Mutating a minibinder against 5-formyltetrahydrofolate cyclo-ligase

The target is 5-formyltetrahydrofolate cyclo-ligase from Caldimicrobium sp.

Target sequence: MSVHQEEKTKLRSLFLAKREALSEVLVKDLSCKISQEAFKFILLQGFTKLAFYMAKGKEVSLSKAIGKSFIEGKGVYLPKTWLKERRLTFHRVYSFSDFVPGPFGLLEPNPKNEEADLGSLEVIFIPGLAFDVKGYRLGYGGGFYDRVLRETSALKVGVCYSFQLVECLPVEPHDVPVDLILTEDGTIQCQKP

Starting minibinder: SEVLELLARIHREQAAGAPGIDVRLEVDGDVLSVRIQYKDRVLEYAITAEDVPAAGDEEPAVSDHAANFQFVLDLIQVEIDAQ

This is the structural model for those sequences.
């Protein structure tokens, strides 16, 4: 077990506790702001094939951005979880009626709906417990998004509350950073060496 | 108490929500069935006590069922607001 993995475990506990301390009202208010910024960014960039995530617990909810994307006729894709394989596939969703219960009780896309080619997505919104200014992500440790990050050609947008943005995270050699970070304060271009 | 928490959230959202959202809850033993209809679109699903993951691992907590309901209502509300 590497020193970075032990540090990551301690940091996960810290940031999870900080997020769980948010009130339900504040989560809703900040999620609304972040969703508005996400949708504005989608329109400004002209993106039409969009991957979102389903908010777990007190993660930022992009439900408003998803809803507006349906209205604009955008290609909306959401993840199906393959728990044992620790991977995600993304499936087309047209409305709230395209969901079924998933293995964790979270709603997931109907698995019969079109699966996205990860190479065809234009933007992917990615959750995390923290992001650093270079775009490195602290995830939950399950590895679900690590494969997606390596395989997609999409613009990678990390989504978090402003308190989850830090100067530096422990980085392993194969970690893939996001390109942008989106918070209630707007879009932040990740620093490059 | 997860069923009661979900019922309380549905009640709050229906009291605050726009007309035209039809939410039906049915309880049969340990099974809560949820039906949400807006216009010609319907989402139906069922939750059992055995479908609720234990707290303390990486699996969804009990509160995620309320989050599912809120997610669907958010999608519908955006559609209503756009009319």
């Amino acid at each position: 077990m590497s020193v970075h993995q032990e540090e990551k475990t301690k940091l996960r506990s810290l940031f999870l506790a900080k997020r769980e301390a948010l009130s339900e009202v504040l989560v809703k208010d900040l999620s609304c702001k972040i969703s508005q910024e996400a949708f504005k960014f989608i329109l400004l960039q002209g993106f039409t094939k969009l991957a979102f995530y389903m908010a777990k617990g007190k993660e930022v909810s992009l439900s408003k951005a998803i809803g507006k994307s349906f209205i604009e006729g955008k290609g909306v894709y959401l993840p199906k979880t393959w728990l044992k394989e620790r991977r995600l596939t993304f499936h087309r969703v047209y409305s709230f009626s395209d969901f079924v219960p998933g293995p964790f009780g979270l709603l997931e896309p109907n698995p019969k709906n079109e699966e996205a080619d990860l190479g065809s997505l234009e933007v992917i919104f990615i959750p995390g417990l923290a992001f650093d200014v270079k775009g490195y992500r602290l995830g939950y440790g399950g590895g679900f998004y690590d494969r997606v990050l390596r395989e997609t050609s999409a613009l990678k947008v990390g989504v978090c509350y402003s308190f989850q943005l830090v100067e530096c995270l422990p980085v392993e050699p194969h970690d893939v950073p996001v390109d942008l970070i989106l918070t209630e304060d707007g879009t932040i271009q990740c620093q490059k060496p | 108490s997860e069923v009661l928490e979900l019922l309380a959230r549905i009640h709050r959202e229906q009291a605050a929500g726009a007309p035209g959202i039809d939410v039906r809850l049915e309880v049969d033993g340990d099974v809560l069935s949820v039906r949400i209809q807006y216009k010609d679109r319907v989402l139906e699903y069922a939750i059992t006590a055995e479908d609720v993951p234990a707290a303390g691992d990486e699996e969804p907590a009990v509160s995620d069922h309320a989050a599912n309901f809120q997610f669907v209502l958010d999608l519908i509300q955006v559609e209503i607001d756009a009319q």

Nothing here was tested in a lab, so every structure and every effect on binding is a model's prediction.

The first round mutates the binder's phenylalanine 71 to tyrosine, which is computed to be strongly unfavorable. From the second helix, Phe71 nestles among the target's Met54, Ser63, Ile66 and Phe99. With tyrosine, the model cannot place the binder reliably. This largely greasy pocket probably has no room or hydrogen-bond partner for the added hydroxyl.

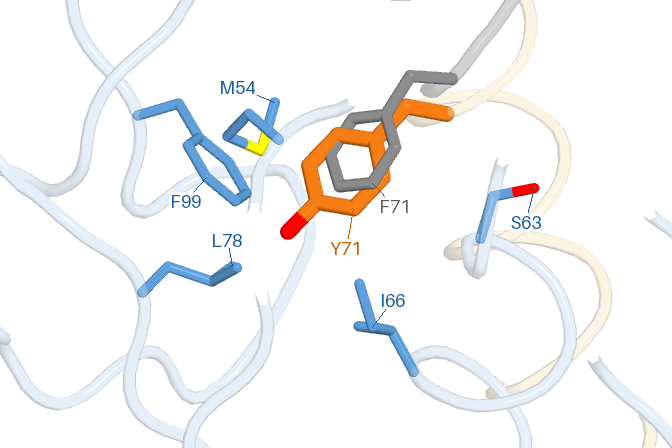
Phenylalanine 71 (gray) to tyrosine (orange), overlaid on the earlier pose among target Met54, Ser63, Ile66 and Phe99 (blue). Dashes in these pictures mark polar contacts in a single prediction; the text goes by what most predictions agree on, which may be fewer bonds.

Changing aspartate 74 to alanine is predicted to destabilize the complex severely. On the same helix, Asp74 rests against the target's Ser63 and hydrogen-bonds to it. Alanine cannot make that bond, and no dependable pose emerges, suggesting that this polar contact helps position the helix.

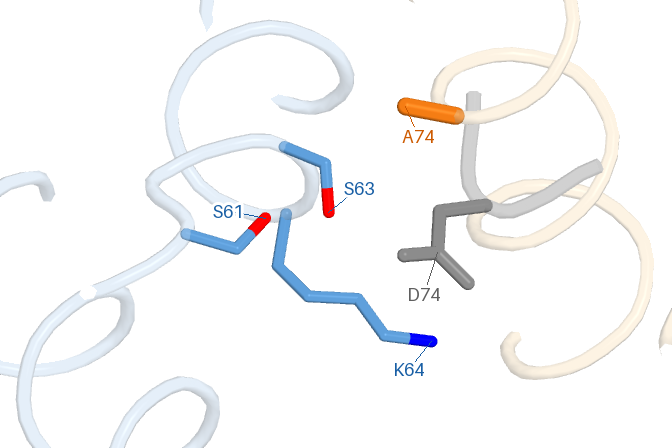
Aspartate 74 to alanine, overlaid on the earlier pose near target Ser61, Ser63 and Lys64.

Next comes valine 42 to glutamine, which the calculation treats as neutral. Either side chain, on the binder's third strand, only grazes the target's Phe96 and Ser97, so its chemistry seems to matter little. The starting design remains the incumbent.

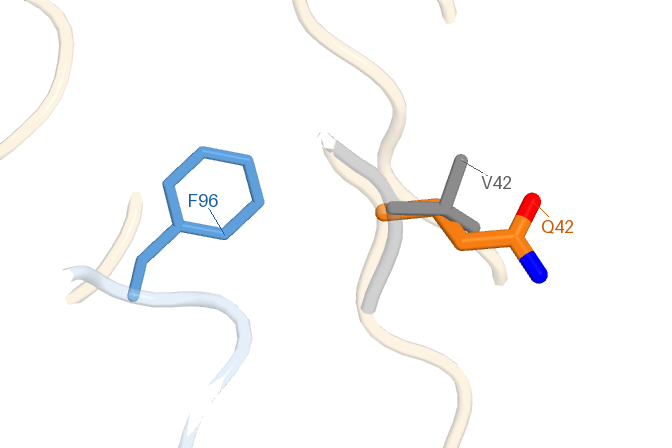
Valine 42 to glutamine, with target Phe96.

Aspartate 51 to glutamate is favored by the calculation. In its loop, Asp51 has no lasting contact with the target, while glutamate, one carbon longer, just brushes the target's Gly105. Farther away, the binder's Glu79 and Ala82 now lean on the target's Ile71. The extra reach may help seat the binder, though so light a touch is only a partial explanation. The Glu51 design becomes the incumbent.

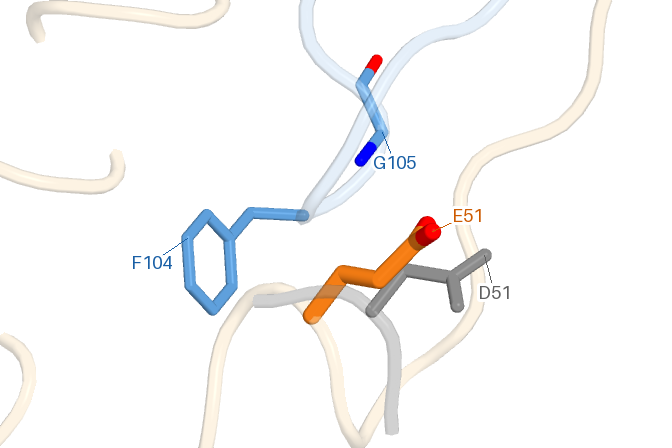
Aspartate 51 to glutamate, beside target Phe104 and Gly105.

On this new background, phenylalanine 71 to tyrosine is again predicted to destabilize the complex greatly. The snug fit against the target's Met54, Ser63, Ile66 and Phe99 gives way to an uncertain pose, reinforcing the idea that the pocket rejects a polar tip on the ring.

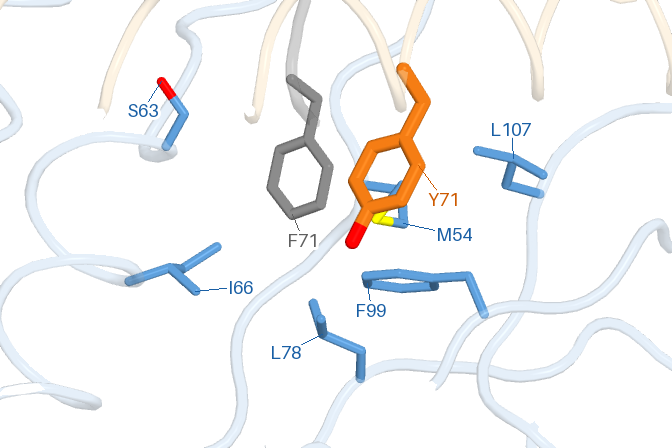
Phenylalanine 71 to tyrosine, overlaid on the earlier pose near target Met54, Ile66, Phe99 and Leu107.

Mutating glutamate 51 to glutamine is computed to be unfavorable. The amide skims the target's Gly102 instead of Gly105. The binder's Asp64 loses a hydrogen bond to the backbone of target Gly57, and its His65 and Glu79 leave target Gly105 and Ile71, although its Arg9 gains a salt bridge to target Glu24. Since glutamine is about as long as glutamate, the negative charge may matter as well as the reach.

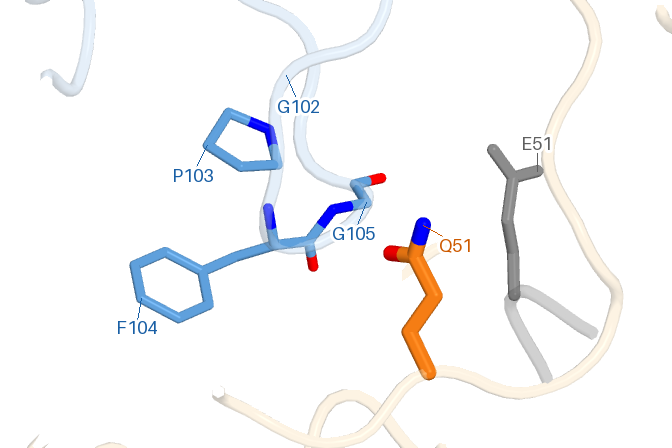
Glutamate 51 to glutamine, beside target Gly102, Pro103, Phe104 and Gly105.

The calculation heavily disfavors valine 78 to proline. Val78, in the second helix, lies against the target's Lys64, Gly67 and Lys68, whereas the proline variant has no trustworthy pose. Proline lacks the backbone hydrogen that a helix needs, so it probably distorts the binder's main contact surface.

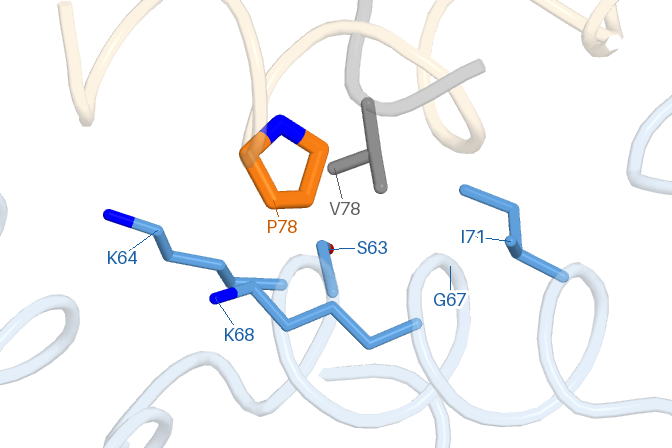
Valine 78 to proline, near target Lys64, Gly67 and Lys68.

Leucine 75 to histidine is computed to be highly unfavorable. Leu75 reaches from the second helix to the target's Ile66, Phe70 and Phe96. Histidine keeps both phenylalanines but loses Ile66, the binder shifts, and its Ala82 comes off target Ile71. A rigid, polar ring appears to fit badly in this hydrophobic patch.

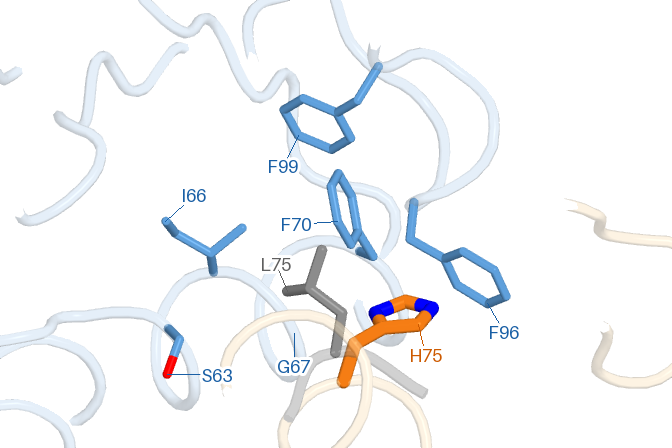
Leucine 75 to histidine, among target Ile66, Phe70, Phe96 and Phe99.

With glutamate 51 to histidine, the complex is predicted to be destabilized. Histidine gives up the light touch on the target's Gly105 and finds no stable replacement, while the binder's His65 and Glu79 again part from target Gly105 and Ile71. Of the four residues tried here, only glutamate combines length with negative charge, which may be why it fares best.

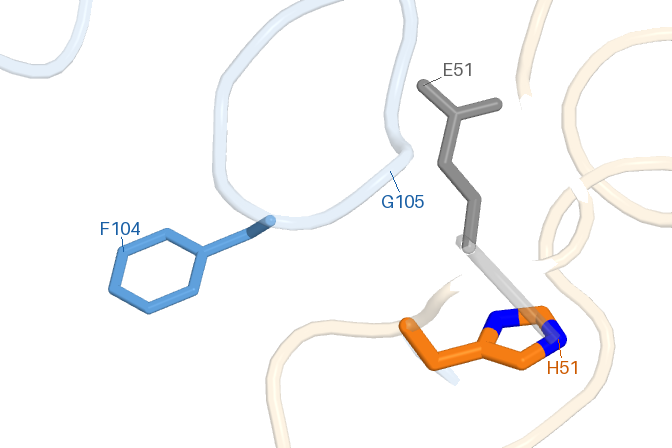
Glutamate 51 to histidine, beside target Phe104 and Gly105.

Isoleucine 76 to threonine leaves predicted stability essentially unchanged. Both of these branched side chains touch the target's Phe96 from the second helix. Elsewhere, the binder's Ile36 and Leu43 pick up target Phe96 and Leu107, and its His65 hydrogen-bonds to the backbone of target Phe104, while its Leu75 and Glu79 lose target Phe96 and Ile71. The trades seem to cancel, and the incumbent keeps isoleucine.

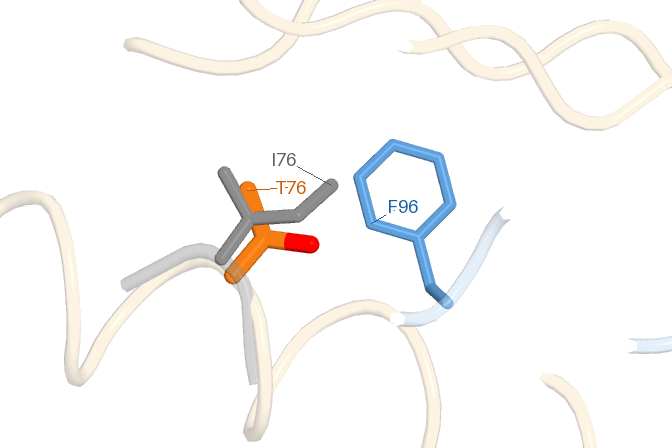
Isoleucine 76 to threonine, against target Phe96.

Glutamate 79 to glutamine is strongly disfavored by the calculation. Glu79, late in the second helix, lies on the target's Ile71, which glutamine hardly reaches. That cannot readily explain so large an effect, since the previous round sheds the same contact at no evident cost. The missing charge may be responsible, but no salt bridge to the target supports that idea.

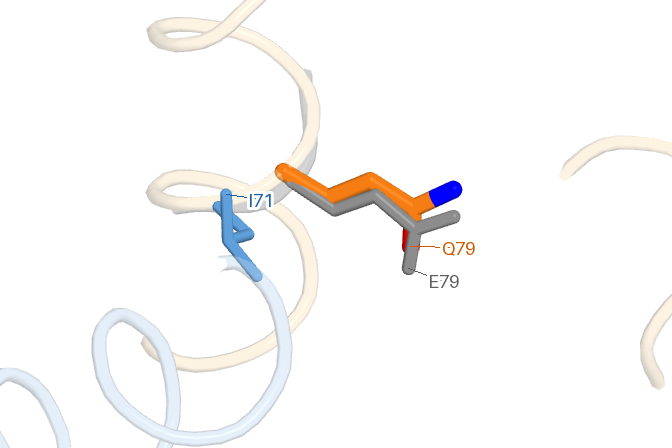
Glutamate 79 to glutamine, next to target Ile71.

Swapping aspartate 74 to tyrosine is predicted to destabilize the complex sharply. Aspartate's hydrogen bond to the target's Ser63 is gone, and the binder's placement becomes uncertain. Tyrosine can form hydrogen bonds too, but its hydroxyl sits at the end of a long ring and probably overshoots the serine.

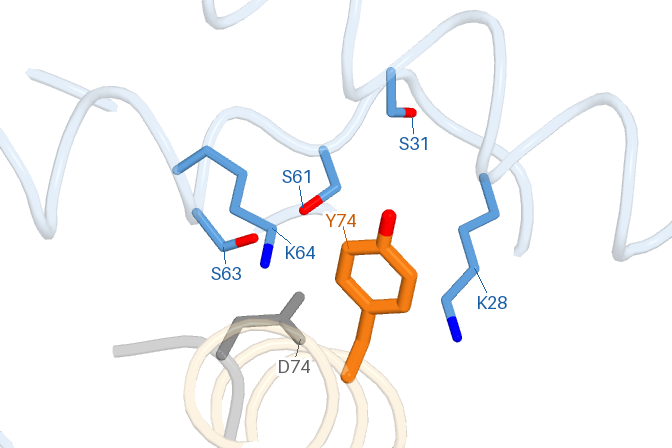
Aspartate 74 to tyrosine, overlaid on the earlier pose near target Lys28, Ser61, Ser63 and Lys64.

The binder's own serine 63 to asparagine is computed to be unfavorable. Neither residue holds a contact with the target from this spot in the second helix, yet the pose moves. The binder's Val52 and Ala55 meet target Phe104 and its Glu58 meets target Arg12, while its His65 leaves target Gly105. The effect looks indirect, and the new contacts apparently do not pay for the move.

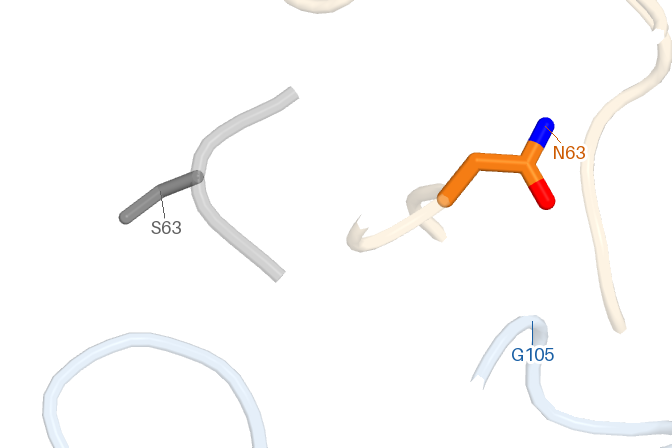
Serine 63 to asparagine in the binder, with the old binder overlaid on the new pose near target Gly105.

For aspartate 74 to tryptophan, the computed effect is very unfavorable. The short acid bonded to the target's Ser63 becomes a bulky ring system, and the model settles on no reliable arrangement. Small and large replacements have both failed, which points to the loss of aspartate's polar contact more than to crowding alone.

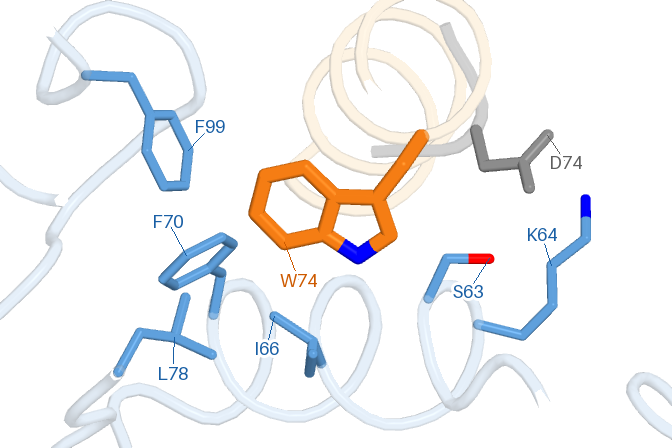
Aspartate 74 to tryptophan, overlaid on the earlier pose near target Ser63, Lys64, Ile66 and Phe70.

Histidine 11 to phenylalanine is predicted to stabilize the complex. Position 11, in the first helix, has no persistent target contact with either side chain. Elsewhere, the binder's Arg41 gains a hydrogen bond to target Ser95, its His65 gains one to the backbone of target Phe104, and its Ala67 meets target Lys56. Its Leu75 lets go of target Phe96, and its Glu79 and Ala82 leave target Ile71. Phenylalanine may improve the binder's internal packing, though the contacts do not establish this. The new incumbent carries both Phe11 and Glu51.

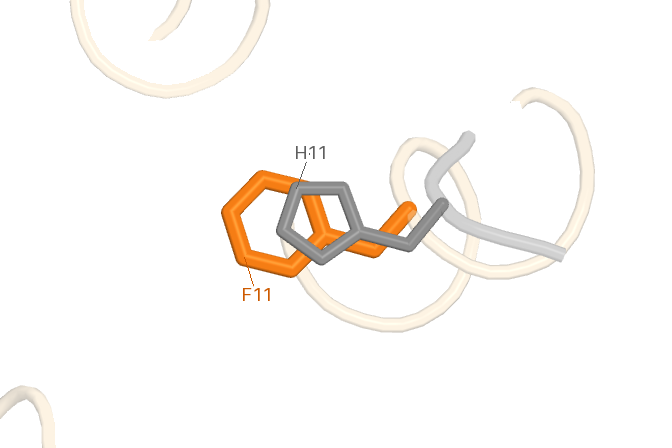
Histidine 11 to phenylalanine, with no target residue close enough to draw.

Arginine 41 to lysine makes little computed difference. From the third strand, Arg41 hydrogen-bonds to the target's Ser95 and lies along Phe96. Lysine touches both without the bond, so a long side chain covering this surface seems sufficient. Arginine stays.

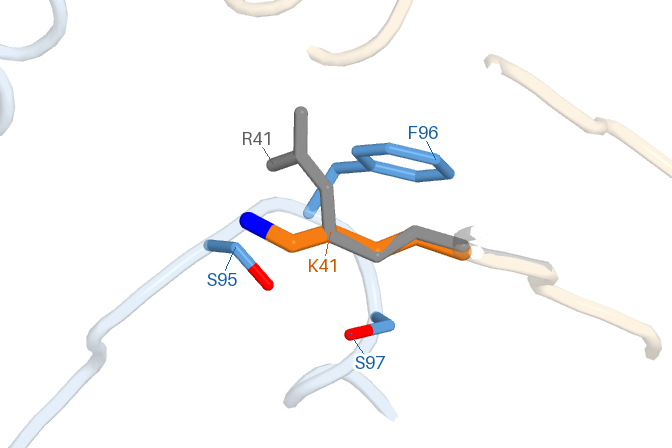
Arginine 41 to lysine, near target Ser95, Phe96 and Ser97.

Leucine 75 to threonine is neither favored nor disfavored by the calculation. In the incumbent, Leu75 touches the target's Ser63, Ile66, Phe70 and Phe99, and threonine keeps only Ser63 and Phe70. The binder's Ile36 gains target Phe96, while its Arg41 loses the bond to target Ser95. Threonine is polar and also misses Ile66, so histidine's trouble here, on an earlier background, may have come mostly from its bulk and shape. Leucine is retained.

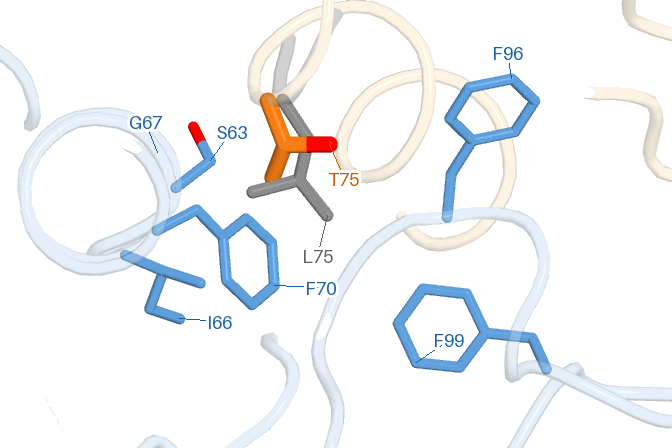
Leucine 75 to threonine, among target Ser63, Ile66, Phe70 and Phe99.

The best design overall carries two mutations, aspartate 51 to glutamate and histidine 11 to phenylalanine. Its complex is confidently modelled and is computed to be far more favorable than the starting one.

Final minibinder: SEVLELLARIFREQAAGAPGIDVRLEVDGDVLSVRIQYKDRVLEYAITAEEVPAAGDEEPAVSDHAANFQFVLDLIQVEIDAQ

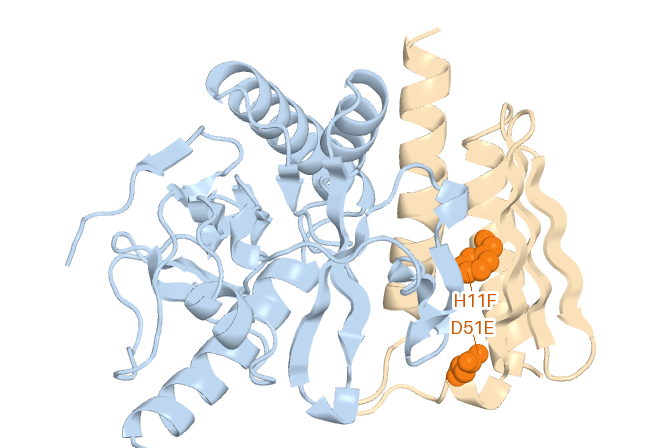
The final complex, with the target in pale blue, the binder in pale orange and the side chains of Phe11 and Glu51 as orange spheres.

Against this target, the predictions favor an unbroken second helix carrying phenylalanine at 71 for the pocket around target Met54, Ile66 and Phe99, and aspartate at 74 for target Ser63. Valine at 78 fits against target Lys64, Gly67 and Lys68. Position 75 takes leucine or threonine, and 76 takes isoleucine or threonine. The binder's Asp64, His65 and Asn68, never varied, hydrogen-bond to the backbone of target Gly57, Phe104 and Leu107 respectively.

On the strands, the binder's Tyr38 and Leu43 cover target Phe96, and its Tyr45 covers target Pro101 and Leu107, though these too went untested. Arginine or lysine serves at 41, and valine or glutamine at 42. The predictions also prefer glutamate at 51, which ends up against target Phe104 and Gly105, and, for less clear reasons, glutamate at 79, phenylalanine at 11 and serine at 63. What they disfavor most in the binder is a hydroxyl on the ring at 71, alanine or a large aromatic at 74, histidine at 75, proline at 78 and glutamine at 79.